# Designing a nanobody against elongation factor 1-beta

The target is elongation factor 1-beta from a Thermoproteota archaeon, possibly a single domain of it.

Target sequence: MGSVLMEIRVLLEVETDHEKVLESIRDSLSVSNAELLDFNKVPIAFGIEALNLLIRAPEEEEITTKVLDGIKNVEGVSSVEIGRTSRM

Starting nanobody, numbered sequentially along the chain: QVQLVESGGGSVQAGGSLRLSCAASGNISNRYIIGWFRQAPGKEREGVAALLPKYDAAYYADSVKGRFTVSLDNAKNTVYLQMNSLKPEDTALYYCAAVRLGGGPPLLDPESYDYWGQGTQVTVSA

Structure prediction before any mutation:
Amino acid sequence: MGSVLMEIRVLLEVETDHEKVLESIRDSLSVSNAELLDFNKVPIAFGIEALNLLIRAPEEEEITTKVLDGIKNVEGVSSVEIGRTSRM
Amino acid sequence: QVQLVESGGGSVQAGGSLRLSCAASGNISNRYIIGWFRQAPGKEREGVAALLPKYDAAYYADSVKGRFTVSLDNAKNTVYLQMNSLKPEDTALYYCAAVRLGGGPPLLDPESYDYWGQGTQVTVSA
């Protein structure tokens, strides 16, 4: 029984309500039995923001792909990039 | 709001072990992320490990995974870094740091952390 921590960077479409995106991300994560542990919002350029996410997910085959694909499908997300991962 | 004091540094031969302590003045268990960082001479400060006590979760740099373990003693409000199989490249000044949940990621980035200890020296000889 194990878990993996993933840091994921999400770029938001211009003038996107990040709180609504976060709600949708949490819903997507629950489908994979994953959990948003923490986040940080960072301005990138005028009108463009990023969310740095810390996610805990079960250590399962293709879990990283499933999580990334779920987040990519959220309205208001322009891109998703995986950062560091760590088994627990 | 949180004061951090490291201890436990010293000199060891390669292959040896040390345990560092980070004593905190405030309650850290449910509201903070605790990070361990190190800085070798002439290098930038780099993240080693992070602990999220609320979630009983730990995060490690690739260079130390499997060798280092971070833990919390709630009763003593103290975080430990157990360092095993030490190598000369682990020689550095080691710091603990803290940040409130909500400002943490990236967890191994020094800029994510608000509170810092003074550091404790670890020297690993060949």

All structures and effects here are computed predictions, not experimental measurements.

## Mutant 1

Q: What does L108F do in the binder's CDR3?

A: It scores level with the parent, the starting design, and is not kept. Phenylalanine rests against target R84 as leucine does, so the ring appears to add nothing.

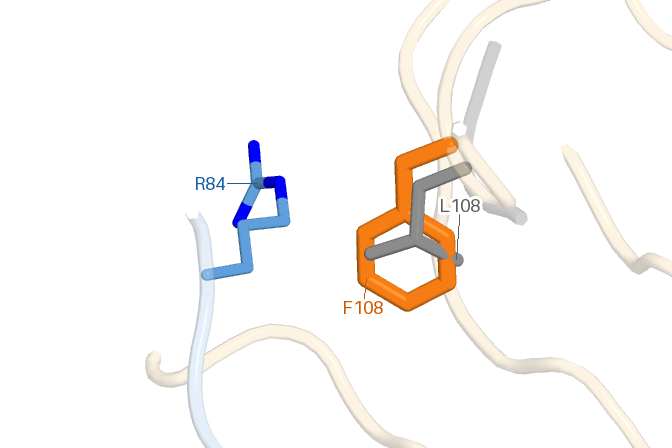
L108F beside target R84, with the old side chain gray, the new one orange and target residues blue. Throughout, dashed lines are the polar contacts of just the one model drawn; the text counts only contacts that most of the models share.

## Mutant 2

Q: What happens when CDR3 takes both G104L and L107F?

A: The mutant ranks far worse and is dropped. In the parent, G104 hydrogen-bonds through its backbone to target D38, while L107 does so to target E7 and lies against L54. The mutant cannot be placed reliably. Lost glycine flexibility or added bulk could be responsible, but the replacements cannot be separated.

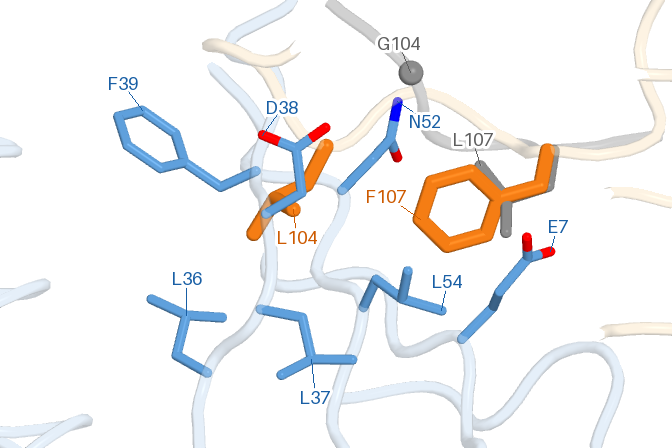
G104L and L107F laid onto the parent's pose, near target E7, D38 and L54.

## Mutant 3

Q: How does Y59F in CDR2 fare together with L108F?

A: The pair is predicted to be harmless but brings no gain, so the parent stays. Without the hydroxyl, binder position 59 loses its hydrogen bonds to target E7 and the R84 backbone, though the ring touches L5, E7, L54 and S86. Binder F108 again meets R84. Those bonds seem dispensable.

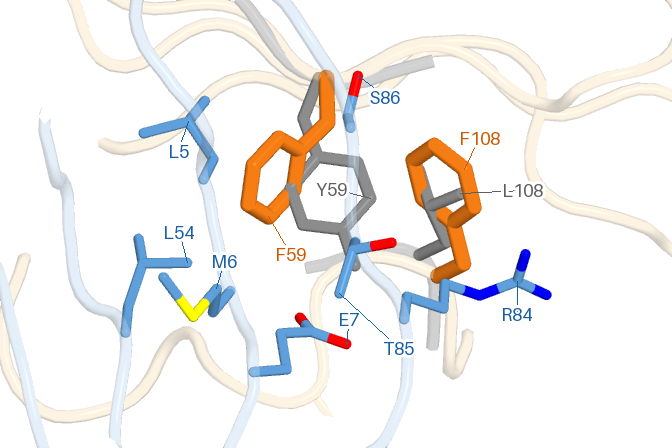
Y59F and L108F with target L5, E7, L54, R84 and S86.

## Mutant 4

Q: What is the effect of Y55F in CDR2?

A: The ranking is essentially unchanged, and the parent is retained. Phenylalanine gives up the hydrogen bond to the backbone of target L37, but still leans on L37 and bonds through its own backbone to target R56. The hydroxyl apparently contributes little.

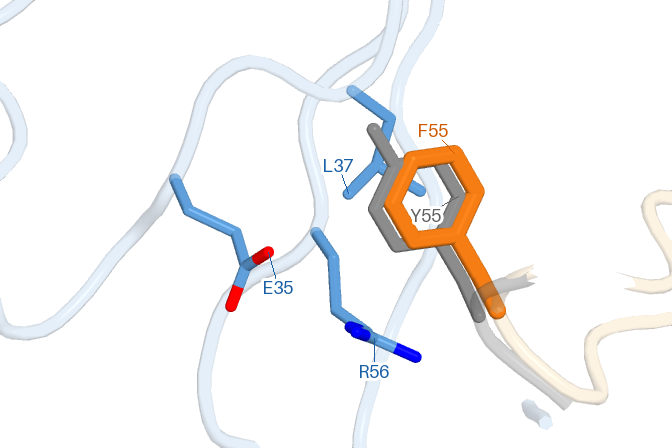
Y55F near target L37 and R56.

## Mutant 5

Q: What does L107W do in CDR3?

A: It is predicted to impair binding severely and is discarded. Leucine fits against target L54 with its backbone bonded to E7, whereas tryptophan yields no dependable model of the complex. Its double ring may be too large here.

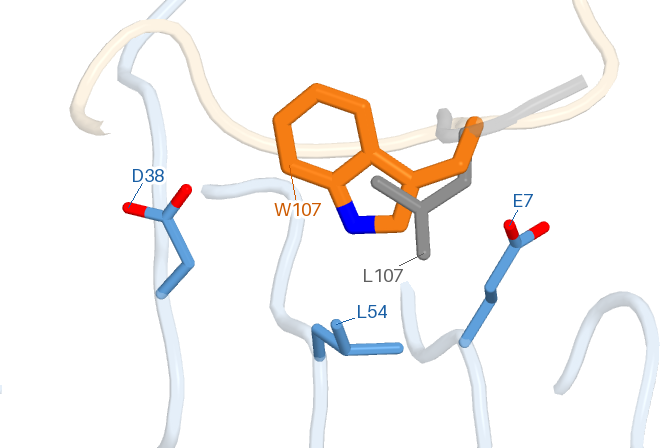
L107W with target E7, D38 and L54.

## Mutant 6

Q: How does G103R in CDR3 compare?

A: It scores above the parent and takes its place. Like glycine, arginine only grazes target D38, F39 and N40, while binder Y60 gains a backbone hydrogen bond to target S86. A positive charge might suit the acidic D38, but no salt bridge appears, and the local contacts do not explain the gain.

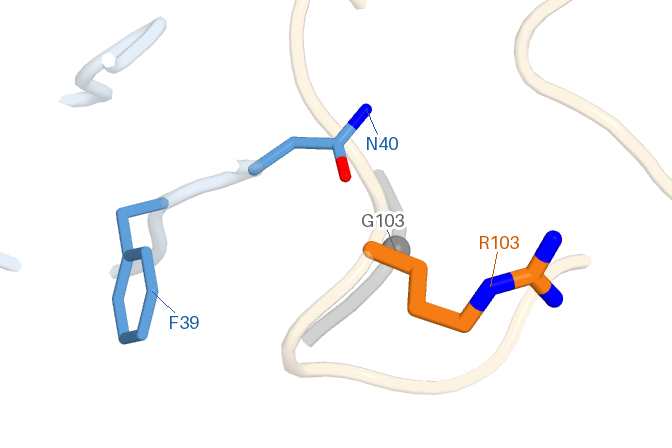
G103R near target F39 and N40.

## Mutant 7

Q: What follows from Y55H in CDR2 plus P105I in CDR3?

A: This mutant is expected to be a stronger binder and becomes the parent. Histidine preserves tyrosine's contacts with target L37 and R56. Isoleucine keeps proline's packing on target D38, F39, N52, L53 and L54 and its backbone bond to N40. It also reaches E7 and adds a backbone bond to N52, plausibly using the amide hydrogen that proline lacks.

Elsewhere, binder Y59 and G104 lose their hydrogen bonds to target E7 and D38, respectively. This comparison alone cannot credit either replacement.

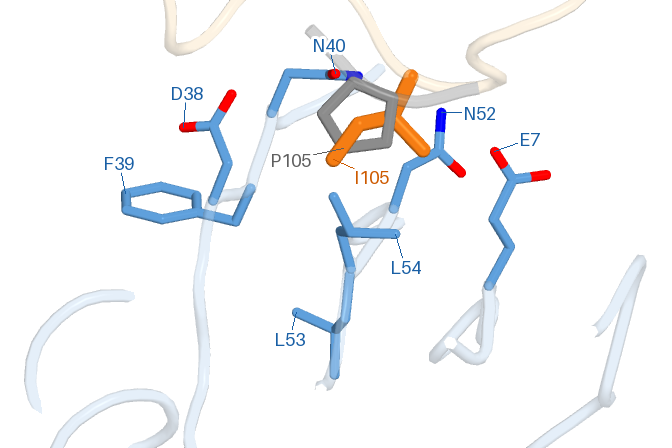
P105I among target E7, D38, F39, N40, N52, L53 and L54.

## Mutant 8

Q: What does L107N do in CDR3?

A: It ranks far below the parent and is set aside. Leucine's contacts with target E7 and L54 give way to an uncertain pose. Asparagine is similar in size but polar, which suggests that this spot needs hydrophobic character as well as fit.

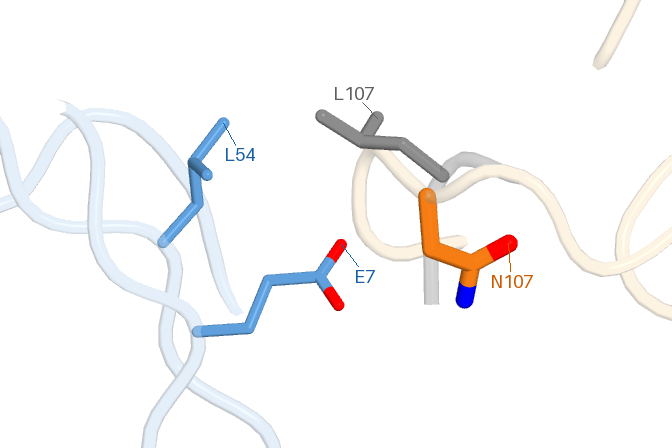
L107N laid onto the parent's pose, beside target E7 and L54.

## Mutant 9

Q: How does Y59K in CDR2 fare?

A: It is expected to be a much weaker binder and is not kept. Tyrosine covers target L5, E7, R84 and S86. With lysine, the nanobody docks differently, and the new residue bonds to the backbone of target V31. A positive charge may be unwelcome near R84.

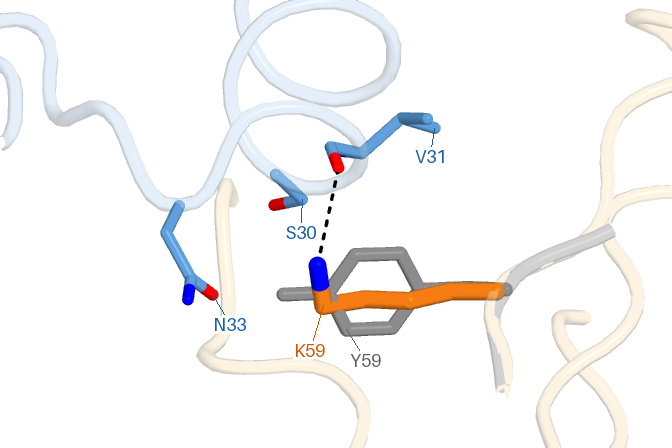
Y59K near target S30, V31 and N33, with the old binder laid onto the new pose.

## Mutant 10

Q: What about Y59V at the same position?

A: Valine is predicted to be helpful, and this mutant is the new parent. It touches only target S86, giving up tyrosine's contacts with L5, E7 and R84, including the bond to the R84 backbone. Lost contacts do not explain a gain. Perhaps a compact, uncharged side chain lets the surfaces settle together more easily.

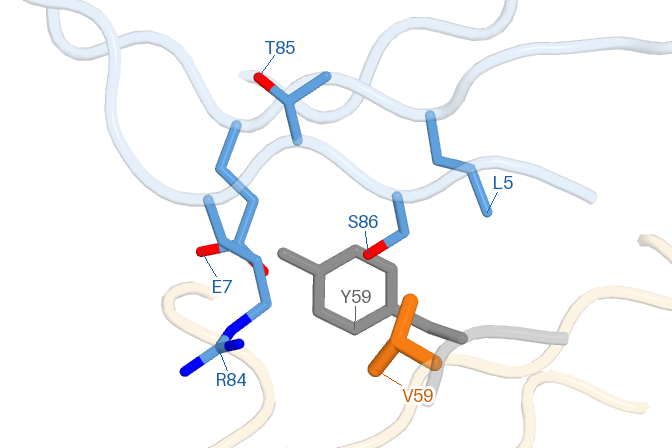
Y59V with target L5, E7, R84 and S86.

## Mutant 11

Q: What is the effect of L107E in CDR3?

A: The mutant scores far below the parent and is dropped. Leucine packs against target E7 and L54, but glutamate leaves the binder without a reliable placement. It probably suits neither the negative E7 nor the nonpolar L54.

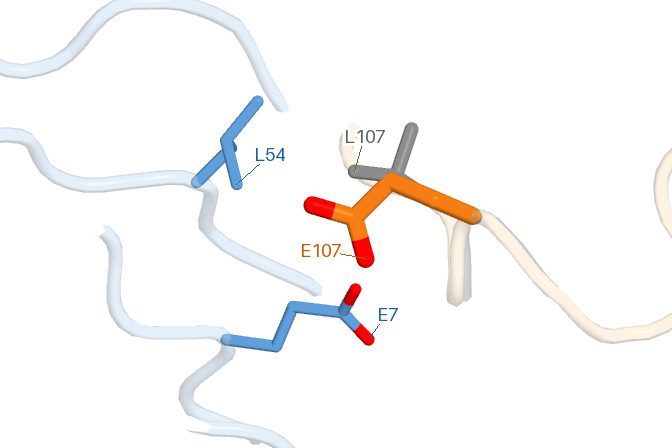
L107E laid onto the parent's pose, next to target E7 and L54.

## Mutant 12

Q: What does I33A do in CDR1?

A: It ranks worse, so isoleucine stays. Binder I33 only brushes target D38, and alanine makes no lasting contact with the target. So faint a contact hardly explains the loss; isoleucine may instead support the binder's own loops.

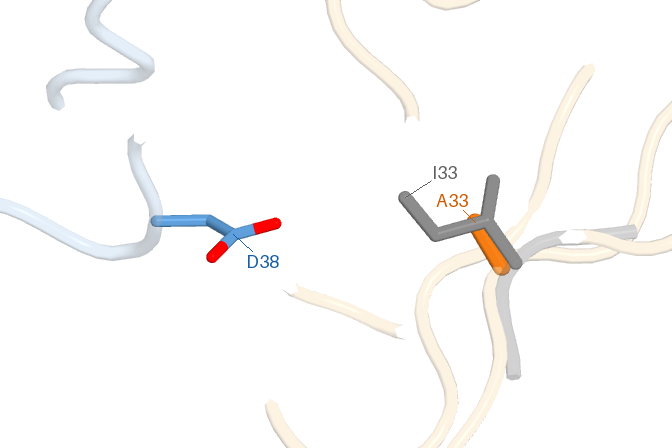
I33A near target D38.

## Mutant 13

Q: How does L108V in CDR3 compare?

A: It is predicted to be very harmful and is discarded. Both residues touch target R84, so the contacts leave the drop unexplained. Since phenylalanine is tolerated in an earlier parent, valine may be too short, or its branching near the backbone may strain the loop.

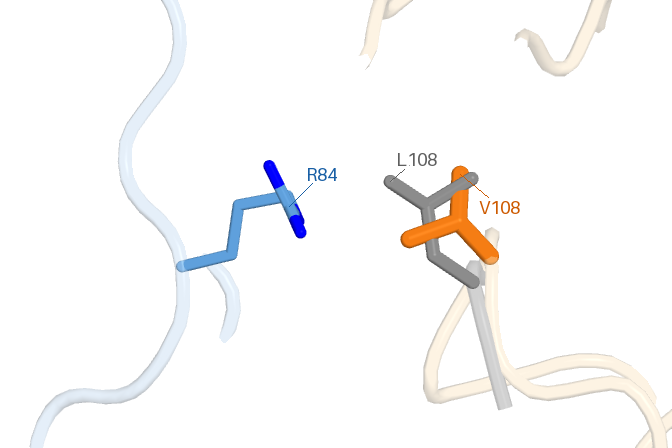
L108V beside target R84.

## Mutant 14

Q: What happens when I105P restores proline in CDR3?

A: The reversal is predicted to impair binding, and isoleucine remains. Proline touches target E7, N52, L53 and L54, but loses D38, F39 and the backbone bonds to N40 and N52. Binder G104 regains its bond to target D38, apparently without compensating. This isolates a benefit of I105, probably from both packing and backbone bonding.

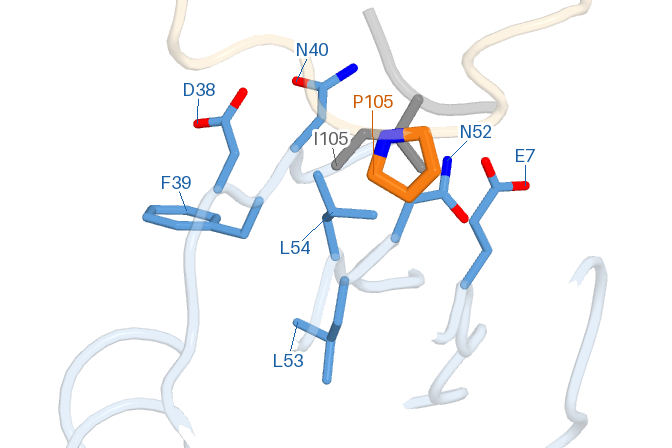
I105P among target E7, D38, F39, N40, N52, L53 and L54.

## Mutant 15

Q: What does A57Y do in CDR2?

A: It ranks far worse, and the parent stands. Tyrosine keeps alanine's contact with target M88, adds L5 and bonds to the S86 backbone. However, binder L52 leaves target L54, binder H55 loses its bond to target R56, and binder I105 leaves target E7. The ring seems to wedge the interface apart.

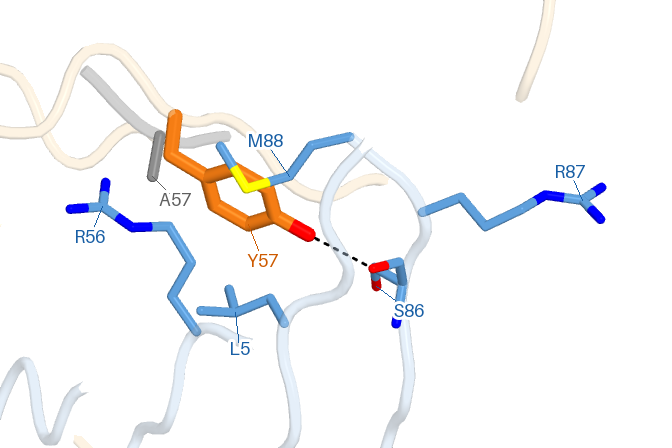
A57Y with target L5, R56, S86 and M88.

## Mutant 16

Q: What happens when H55Y restores tyrosine in CDR2?

A: It scores about the same, so histidine stays. Both rings lie against target L37 and bond to its backbone, and both residues keep the backbone bond to target R56. This points to P105I as the useful replacement in mutant 7.

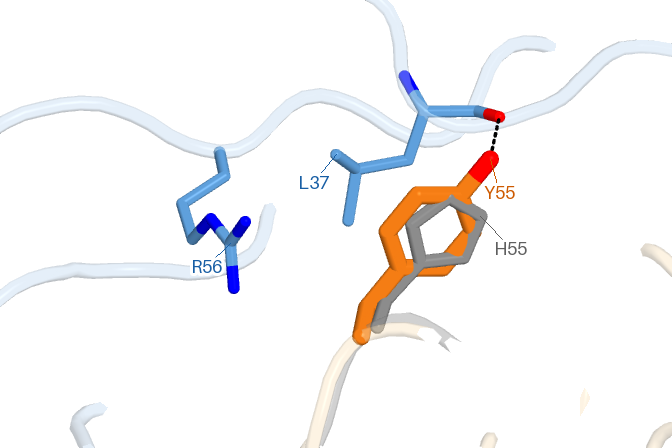
H55Y with target L37 and R56.

## Mutant 17

Q: How does D56W in CDR2 fare with L101N in CDR3?

A: The pair scores below the parent and is not kept. Binder D56 skims target R56 and M88, whereas tryptophan skims only M88. Binder L101 packs against target D38, which asparagine hardly reaches, and binder L52 loses target L54. Weaker packing or the loss of a negative charge near R56 could matter, but neither replacement is tested alone.

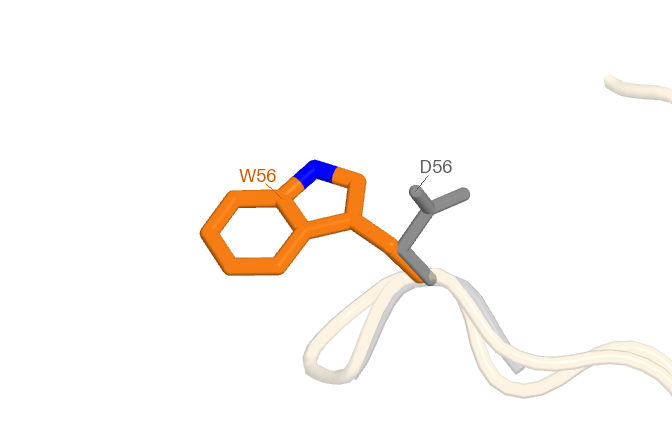
D56W, with no target residue close enough to be drawn.

## The final design

Mutant 10, carrying Y55H, Y59V, G103R and P105I, is the best overall. It ranks far better than the start, and its interface is predicted with confidence.

Final sequence: QVQLVESGGGSVQAGGSLRLSCAASGNISNRYIIGWFRQAPGKEREGVAALLPKHDAAVYADSVKGRFTVSLDNAKNTVYLQMNSLKPEDTALYYCAAVRLGRGIPLLDPESYDYWGQGTQVTVSA

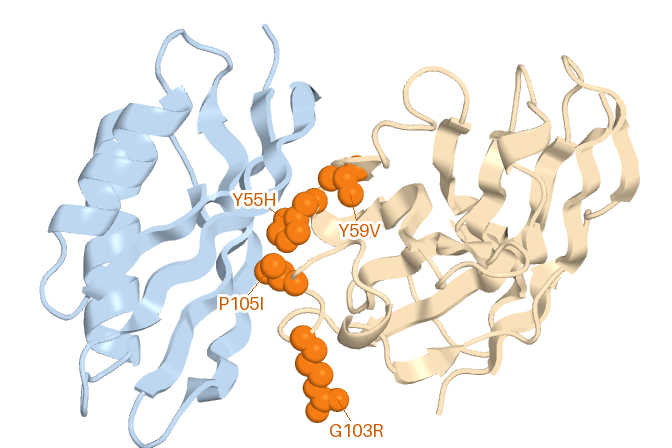
The final complex, with the target pale blue, the binder pale orange and side chains that differ from the start as orange spheres.

## What this target wants

The predictions favor hydrophobic side chains laid across the target's strands, secured by backbone hydrogen bonds. In CDR3, they favor isoleucine at 105, spanning target D38, F39 and N52 to L54, and leucine at 107, against E7 and L54. Binder position 108 takes leucine or phenylalanine beside target R84. Binder L101 and G102 hold target D38, and arginine is preferred to glycine at 103 despite little direct contact.

In CDR2, the models favor a ring at 55 against target L37, alanine at 57 against M88 and valine at 59 against S86, with binder L52 resting on target L54.

The predictions argue against bulky, polar or acidic replacements at binder position 107, proline at 105, valine at 108, lysine at 59, tyrosine at 57 and alanine at 33. Added contacts appear worthwhile only when the surrounding interface stays seated.